# Side-chain swaps in an antibody Fv against a bacterial EIIA domain

The target was the PTS EIIA type-1 domain of the Bacillus subtilis PTS system beta-glucoside-specific EIIBCA component.

Target sequence: DGVFSAGVMGKGFAIEPEEGEVVSPVRGSVTTIFKTKHAIGITSDQGAEILIHIGLDTVKLEGQWFTAHIKEGDKVAPGDPLVSFDLEQIKAAGYDVITPVIVTN

Starting Fv, numbered sequentially along each chain: VH: EVQLVQSGAEVKKPGSSVKVSCKASGGRFITSTFSWVRQAPGQGLEWMGGIFLAFDETNYAQKFQGRVTITADESTSTAYMELSSLRSEDTAVYYCARQLIRMRPGDIVEVSWGQGTLVTVSS VL: NFMLTQPHSVSESPGKTVTISCTRSSGNIGDNYVYWYQQRPGSAPTTVIYRNDQRASGVPDRFSGSIDSSSNSASLTISGLKTEDEADYYCQSLGFGGTRYVFGGGTKLTVL

Backbone model:
């Protein structure tokens, strides 16, 4: 899969969530929570700009089965919940839940 | 200042394809979404599809599914829209529009528009 | 799926105030950001309002955007109308983060 690469989409990795929850990987501030809640932007205290995209093509779900636990401007620490999602319904609808996490700077 | 410069006007025959480019300058390309919007003569704006570059994630209007392909080339900061199986009804001005995802307080997140590309489909 | 309904045309005299409505047919207007675009004849659209009520760069402060949950609508208000404000105006919802765009049908503003 071409979900991310260090040279094209910035530096990053992907996770395969086993629970329907994504948590913050860093201490920082939430800069963007997409209205569809499937993607989140965080800037760490050290200035790393991080985008998290829950699943592949999940923008097409238009927010169905996603619940945000944070809002833009919130401070977060590693492990703080960001977004919950109904993993089973998303998979049943034909979507992959692999979650790319990239650094954009 | 974000500027979007599109490729020039094209005259096409029915059944052929057209590929319109949209070169972006200014702002961060990787954190952009690009949308393609067309406007037939005397008509309103019609969304065709878009791409979220960071994740190479495309989304197409159902009307154009199967005929439209949207891509981007980071090395040239250029987004592309290709429309196949052209018909006379596809005669329109095609616009690209760009929106940045906010990562910093100073990020410009308003929508920027290209100048438009007239595509005329006639036999 | 929902539609955004705008009046087909509005007109008003220079110096006056006009409000262009954008009514969402289903769901809540506040669930998604609303954007407003100005398009002069022969020209590409330009953004006047983004994210409901934020003025784009270079847009005079006599342009303002608002959301009204009770009528399920967004509004573009232009005070101190000038002849150069004569244009087509489109509202648009969704579109953030790669979602589809939903455009209103457009409103032709005539300044006397």
């Amino acid at each position: 899969d071409g979900v991310f690469s260090a040279g094209v989409m910035g530096k990053g990795f992907a996770i395969e969530p086993e629970e329907g929850e994504v948590v913050s990987p860093v201490r920082g501030s939430v800069t963007t929570i997409f209205k569809t809640k499937h993607a989140i932007g965080i800037t760490s205290d050290q200035g790393a700009e991080i985008l998290i995209h829950i699943g592949l093509d999940t923008v097409k779900l238009e927010g169905q089965w996603f619940t945000a636990h944070i809002k833009e401007g919130d401070k977060v620490a590693p492990g703080d919940p960001l977004v919950s999602f109904d993993l089973e319904q998303i998979k049943a609808a034909g979507y992959d839940v692999i979650t790319p996490v990239i650094v954009t700077n | 200042e974000v500027q979007l410069v599109q490729s020039g006007a094209e005259v096409k025959k029915p059944g052929s394809s057209v590929k319109v480019s949209c070169k972006a300058s200014g702002g961060r390309f990787i954190t952009s979404t690009f949308s393609w919007v067309r406007q037939a003569p005397g008509q309103g704006l019609e969304w065709m599809g878009g791409i979220f570059l960071a994740f190479d994630e495309t989304n197409y209007a159902q009307k154009f599914q199967g005929r439209v392909t949207i891509t981007a080339d980071e090395s040239t900061s250029t987004a592309y829209m290709e429309l196949s199986s052209l018909r006379s009804e596809d005669t329109a001005v095609y616009y690209c529009a760009r929106q940045l995802i906010r990562m910093r307080p100073g990020d410009i997140v308003e929508v920027s528009w290209g100048q438009g590309t007239l595509v005329t489909v006639s036999s | 799926n929902f539609m955004l309904t705008q009046p087909h045309s509005v007109s008003e005299s220079p110096g006056k105030t006009v409000t262009i409505s954008c009514t969402r047919s289903s769901g809540n207007i506040g669930d998604n950001y609303v954007y407003w675009y100005q398009q002069r004849p022969g020209s590409a659209p330009t953004t006047v309002i983004y994210r409901n009520d934020q003025r784009a760069s270079g847009v005079p402060d006599r342009f303002s955007g608002s959301i009204d949950s009770s009528s399920n609508s967004a509004s573009l208000t232009i005070s101190g109308l000038k002849t150069e404000d004569e244009a087509d105006y489109y509202c648009q919802s969704l579109g953030f983060g790669g979602t589809r765009y939903v455009f209103g049908g457009g409103t032709k503003l005539t300044v006397l």

All structures and binding effects here were model predictions, and experiments might show otherwise.

## Round 1: H:Leu53 to Val and L:Thr99 to Gly

Heavy-chain H:Leu53, in CDR-H2, grazed target Met9, while light-chain L:Thr99, in CDR-L3, rested against Val59 (target residues carry no prefix). Swapping them for Val and Gly appeared beneficial to predicted binding, and the variant became the baseline.

Both smaller residues made less contact, while H:Ile30 gained packing against Thr104. These contacts did not clearly explain the gain, and neither swap was tested alone.

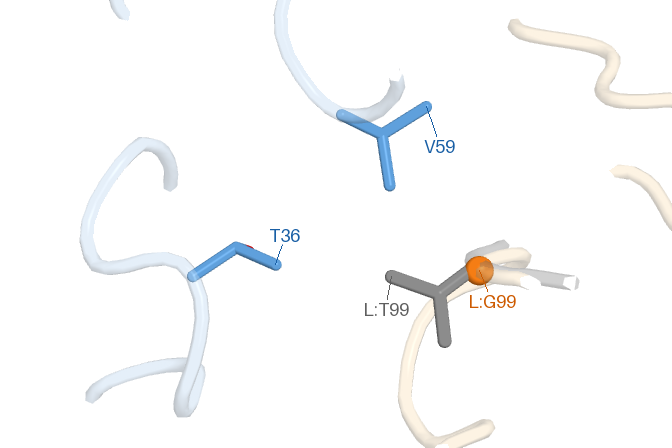
L:Thr99 to Gly near Thr36 and Val59, with the old side chain gray, the new residue orange and the target blue. The close-ups each come from a single predicted structure, whose polar contacts are dashed; a bond that most other predictions lack is treated as absent in the text.

## Round 2: H:Phe52 to Leu and H:Arg102 to Lys

H:Phe52 in CDR-H2 lay against Phe34, Leu51 and His53, and the backbone of H:Arg102 in CDR-H3 hydrogen-bonded to Thr31 and Thr32. Benchmarked against the baseline, the variant ranked about equally for predicted binding and was not kept.

Leucine retained only Phe34, while lysine preserved the backbone bonds and added a salt bridge to Glu72. The swaps may have offset each other, or each may have mattered little.

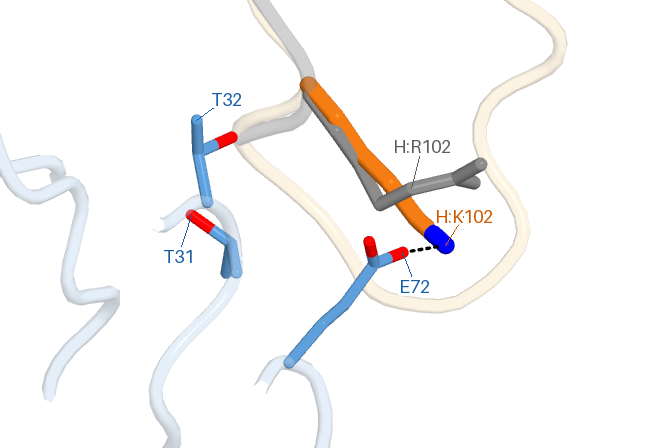
H:Arg102 to Lys beside target Thr31, Thr32 and Glu72.

## Round 3: H:Met103 to Asp

H:Met103 in CDR-H3 nestled against the strand residues Gly41, Glu49, Ile50 and Leu51, its backbone bonded to Thr43. The Asp variant was predicted to be a far weaker binder than the baseline.

Aspartate made backbone hydrogen bonds to Thr31, Thr32 and Thr43 but lost the packing. That loss, together with a negative charge beside Glu49, probably caused the drop.

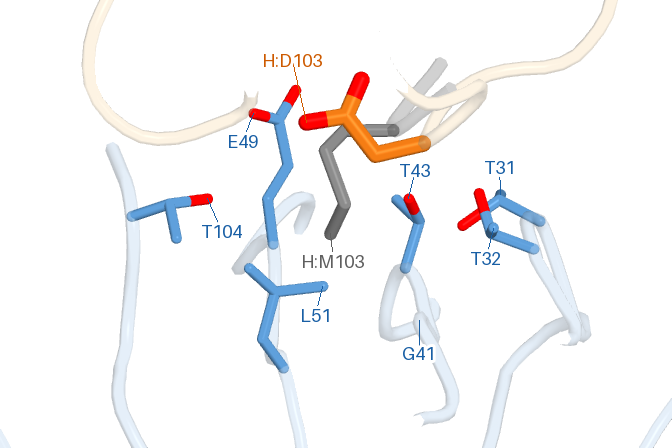
H:Met103 to Asp among target Gly41, Thr43, Glu49 and Leu51.

## Round 4: L:Phe96 to Val and L:Gly97 to Phe

In CDR-L3, L:Phe96 contacted Thr32 and Phe34, and L:Gly97 brushed Phe34 and Val59. With both swaps, computed association was disfavored relative to the baseline.

The new ring at L:97 reached Phe34, but valine made no lasting contact. Moving the ring along the loop perhaps fitted poorly, or losing a flexible glycine strained the backbone.

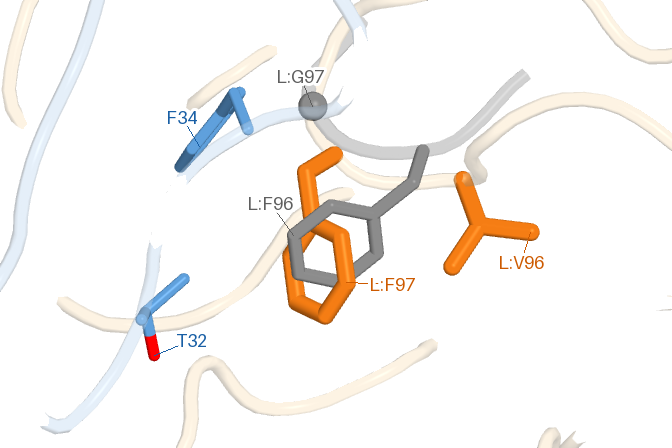
L:Phe96 to Val and L:Gly97 to Phe near target Thr32 and Phe34.

## Round 5: L:Gly30 to Pro

L:Gly30 in CDR-L1 lightly touched Lys35. Proline appeared inconsequential for predicted binding, and the baseline stood.

Proline did not engage the target, although the neighboring L:Asp31 backbone bonded to Lys35 and some CDR-L3 packing disappeared. This peripheral position seemed to tolerate a rigid residue.

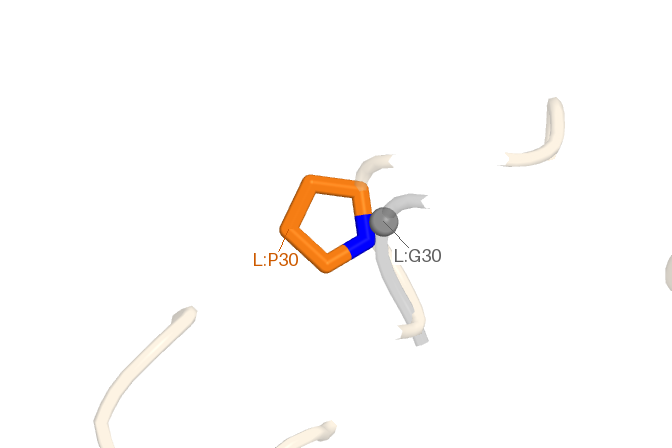
L:Gly30 to Pro, with no target residue near enough to draw.

## Round 6: H:Thr31 to Asn and H:Arg102 to Leu

H:Thr31 in CDR-H1 leaned on Thr104, while H:Arg102 held target Thr31 and Thr32 through its backbone. The double variant ranked level with the baseline for modelled binding and was set aside.

Asparagine added a hydrogen bond to Thr104, and leucine kept the backbone bonds while touching target Thr31. Position H:102 probably worked mainly through its backbone, leaving the side chain free to vary.

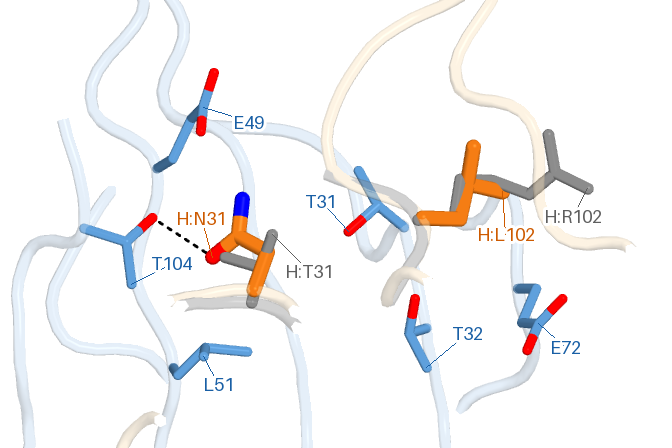
H:Thr31 to Asn and H:Arg102 to Leu with target Thr31, Thr32 and Thr104.

## Round 7: H:Met103 to Phe

H:Met103 lay across Gly41 and the strand from Glu49 to Leu51. In the prediction, the Phe variant was probably a weaker binder than the baseline, and it was not kept.

The ring retained these contacts and added Ile42, but H:Arg104 lost its packing against Glu49. A rigid ring may have suited this space less well than flexible methionine.

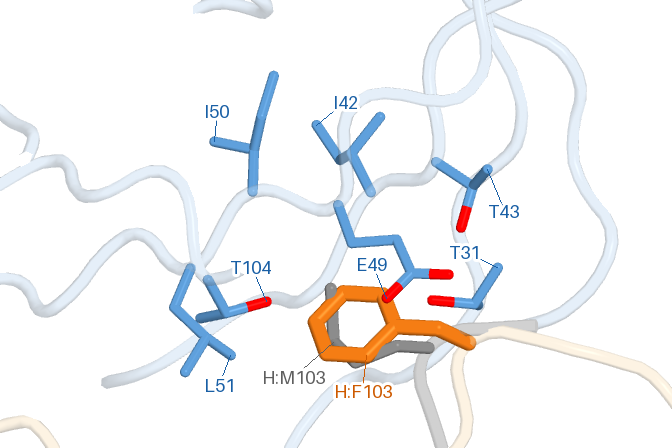
H:Met103 to Phe against target Ile42, Glu49, Ile50 and Leu51.

## Round 8: H:Arg28 to Lys and H:Phe52 to Leu

H:Arg28 in CDR-H1 formed a salt bridge with Glu49, and H:Phe52 touched Phe34, Leu51 and His53. For the binder carrying both swaps, predicted association was on par with the baseline, which remained in place.

Lysine preserved the bridge, and leucine again kept only Phe34. Conserving charge at one site and hydrophobicity at the other apparently sufficed.

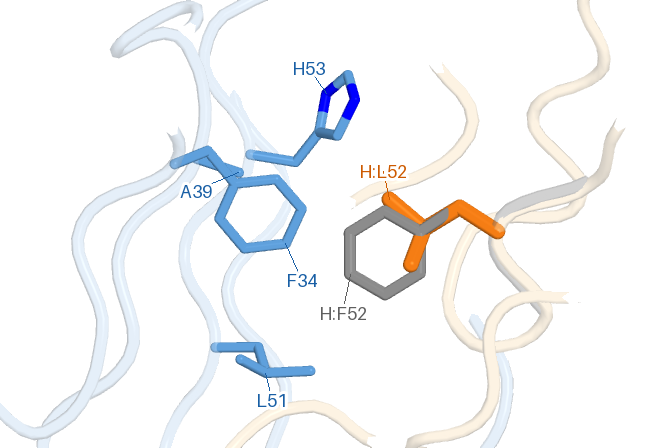
H:Phe52 to Leu near target Phe34, Leu51 and His53.

## Round 9: H:Met103 to Gln and L:Tyr33 to Glu

H:Met103 sat against the target strands, and L:Tyr33 in CDR-L1 lay along Lys35. Together, the swaps appeared detrimental to predicted binding.

Glutamine hydrogen-bonded to Thr31 and the Ile42 backbone, but of methionine's packing partners it kept only Glu49. Glutamate lost Lys35 despite their opposite charges. The new polar bonds probably failed to repay the lost packing, though either swap could have been responsible.

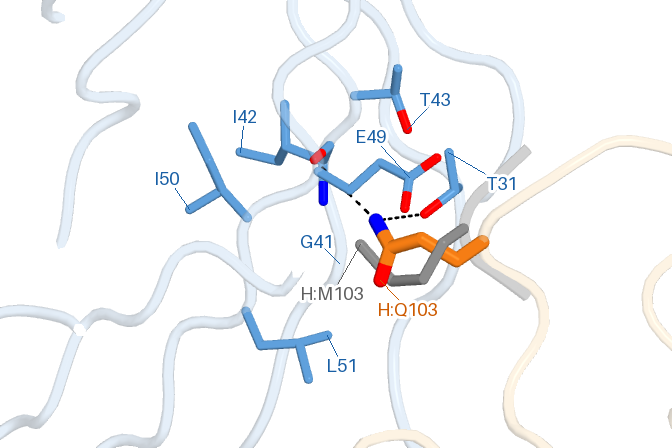
H:Met103 to Gln among target Thr31, Ile42, Thr43 and Glu49.

## Round 10: H:Arg102 to Lys and H:Val109 to Pro

The H:Arg102 backbone bonded to Thr31 and Thr32, whereas H:Val109, further along CDR-H3, had no regular target partner. Against the baseline, the variant ranked slightly higher for predicted binding, and both swaps were carried forward.

Lysine kept the backbone bonds, this time without a Glu72 bridge, and proline stayed off the target. The contacts offered no explanation, although proline might have stiffened the loop.

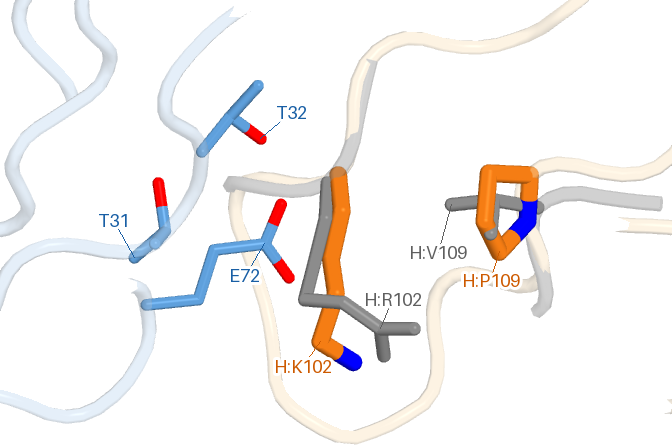
H:Arg102 to Lys and H:Val109 to Pro with target Thr31, Thr32 and Glu72.

## Round 11: H:Glu57 to Asn and L:Tyr33 to Trp

H:Glu57 in CDR-H2 hydrogen-bonded to His53 and the Thr58 backbone, and touched Val59 and the like-charged Asp57. L:Tyr33 contacted Lys35. The double variant was computed to be a far weaker binder than the baseline.

Tryptophan still met Lys35, but asparagine bonded only to target Asp57. Losing glutamate's hydrogen bonds was the likelier cause, although the swaps were not separated.

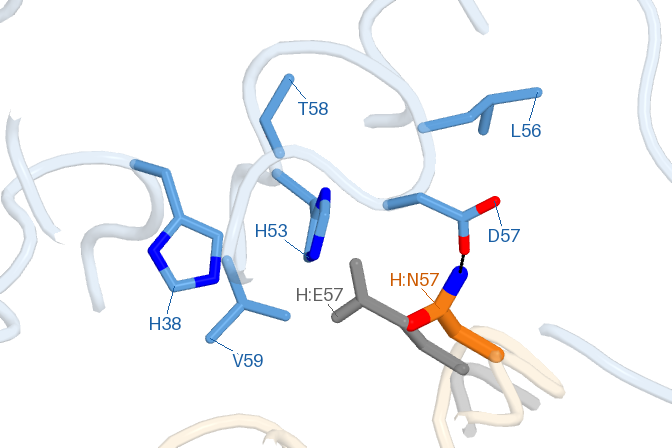
H:Glu57 to Asn near target His53, Asp57, Thr58 and Val59.

## Round 12: H:Ala54 to Val

H:Ala54 in CDR-H2 sat just within reach of Val8, Met9, Leu51 and Ile102. With valine there, predicted association was strongly disfavored relative to the baseline.

Valine pressed against Met9, while H:Phe52 lost Leu51 and His53. The branched side chain was probably too large for the gap and displaced the loop, even though its surroundings were hydrophobic.

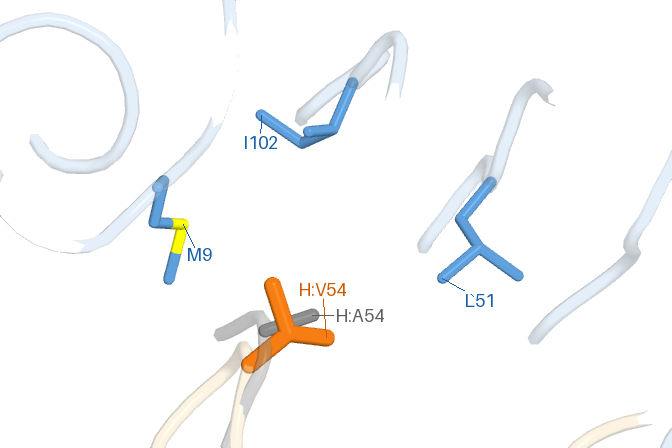
H:Ala54 to Val beside target Met9, Leu51 and Ile102.

## Round 13: H:Arg28 to Thr

In this baseline, H:Arg28 only skimmed Glu49. The swap to threonine appeared detrimental to modelled binding.

Threonine found no lasting partner. Since lysine had been tolerated in round 8, a long, positive side chain near Glu49 probably helped even without close contact.

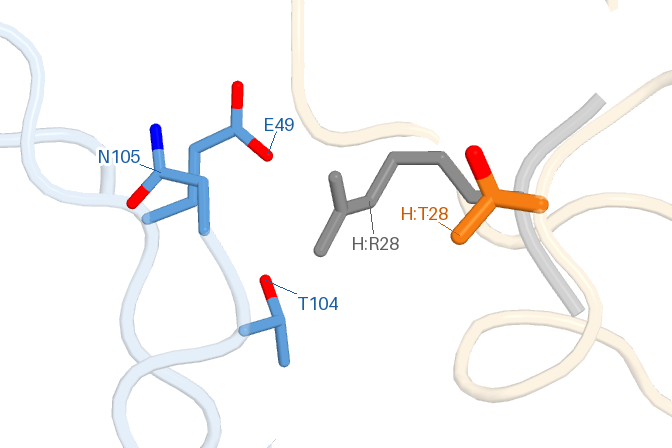
H:Arg28 to Thr near target Glu49, Thr104 and Asn105.

## Round 14: H:Met103 to Glu and L:Arg100 to Ala

H:Met103 covered Gly41, Glu49, Ile50 and Leu51, and L:Arg100 in CDR-L3 formed a salt bridge with Glu62. Benchmarked against the baseline, the variant ranked far lower for predicted binding.

Glutamate kept some packing and bonded to Thr104, but placed its charge beside Glu49. Alanine lost the bridge. Repulsion at H:103 would agree with round 3, though both swaps may have contributed.

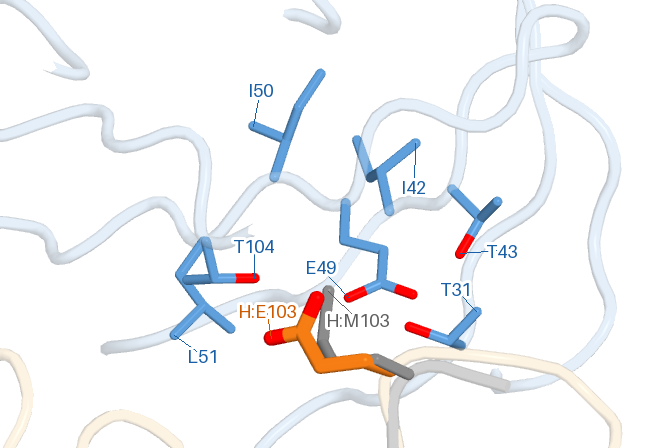
H:Met103 to Glu among target Thr43, Glu49, Leu51 and Thr104.

## Round 15: H:Thr31 to Val

H:Thr31 rested on Thr104. The Val variant was predicted to be about as effective a binder as the baseline and was not adopted.

Valine, similar in shape, kept the contact, suggesting that the threonine hydroxyl was dispensable.

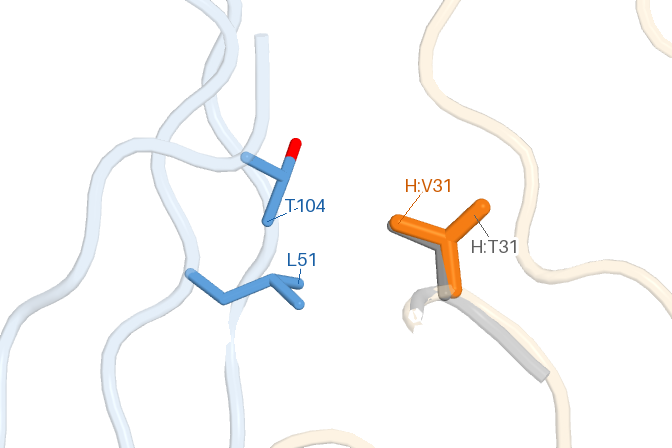
H:Thr31 to Val beside target Leu51 and Thr104.

## Round 16: L:Phe96 to Glu

L:Phe96 now made only glancing contact with Phe34. For the binder carrying glutamate, predicted association was favored over the baseline, and the swap was kept.

Glutamate settled against Phe34 without forming a salt bridge. Its flexible chain perhaps reached the ring, as the shorter valine had not, while leaving the charge in water.

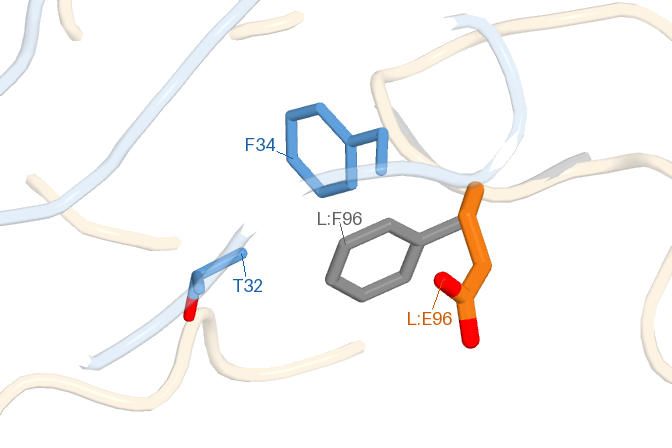
L:Phe96 to Glu near target Thr32 and Phe34.

## Round 17: H:Phe52 to Leu

H:Phe52 still contacted Phe34, Leu51 and His53. On its own, the swap to leucine appeared inconsequential for predicted binding, leaving the baseline unchanged.

Leucine merely brushed His53, while H:Ile101 gained packing against Leu51 and may have compensated. As in rounds 2 and 8, the ring seemed unnecessary.

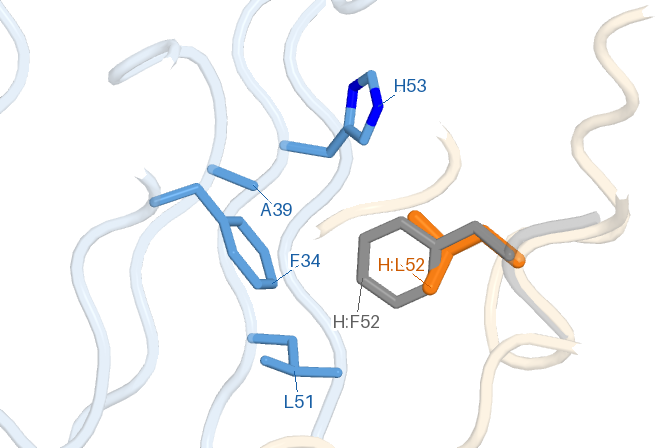
H:Phe52 to Leu with target Phe34, Ala39, Leu51 and His53.

## The resulting design and what the target favored

The best design came from round 16 and carried H:Leu53 to Val, H:Arg102 to Lys, H:Val109 to Pro, L:Phe96 to Glu and L:Thr99 to Gly. It ranked far above the start for predicted binding, with a confidently modelled interface.

Final sequence: VH: EVQLVQSGAEVKKPGSSVKVSCKASGGRFITSTFSWVRQAPGQGLEWMGGIFVAFDETNYAQKFQGRVTITADESTSTAYMELSSLRSEDTAVYYCARQLIKMRPGDIPEVSWGQGTLVTVSS VL: NFMLTQPHSVSESPGKTVTISCTRSSGNIGDNYVYWYQQRPGSAPTTVIYRNDQRASGVPDRFSGSIDSSSNSASLTISGLKTEDEADYYCQSLGEGGGRYVFGGGTKLTVL

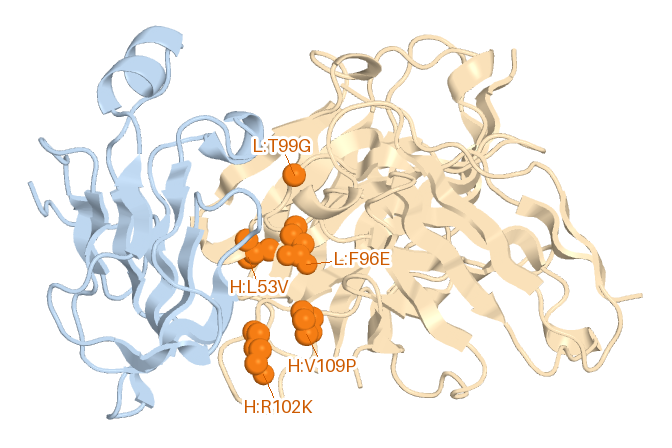
The final complex, with the target pale blue, the binder pale orange and the changed side chains as orange spheres.

The predictions favored a flexible, nonpolar methionine at H:103 against the target strands, a small residue at H:54, a positive one at H:28 near Glu49, and probably glutamate at H:57 to bond with His53. At L:96, they preferred glutamate to phenylalanine beside Phe34. Hydrophobic packing by H:Phe55 and H:Ile101 and salt bridges from H:Arg104, L:Arg51 and L:Arg100 to Glu49, Glu72 and Glu62 also supported the modelled interface, although none was tested alone.

Positions H:31, H:102 and L:30 tolerated the swaps tried, and H:52 accepted leucine. The predictions argued most clearly against an acid at H:103 and added bulk at H:54, and also against a short, uncharged side chain at H:28.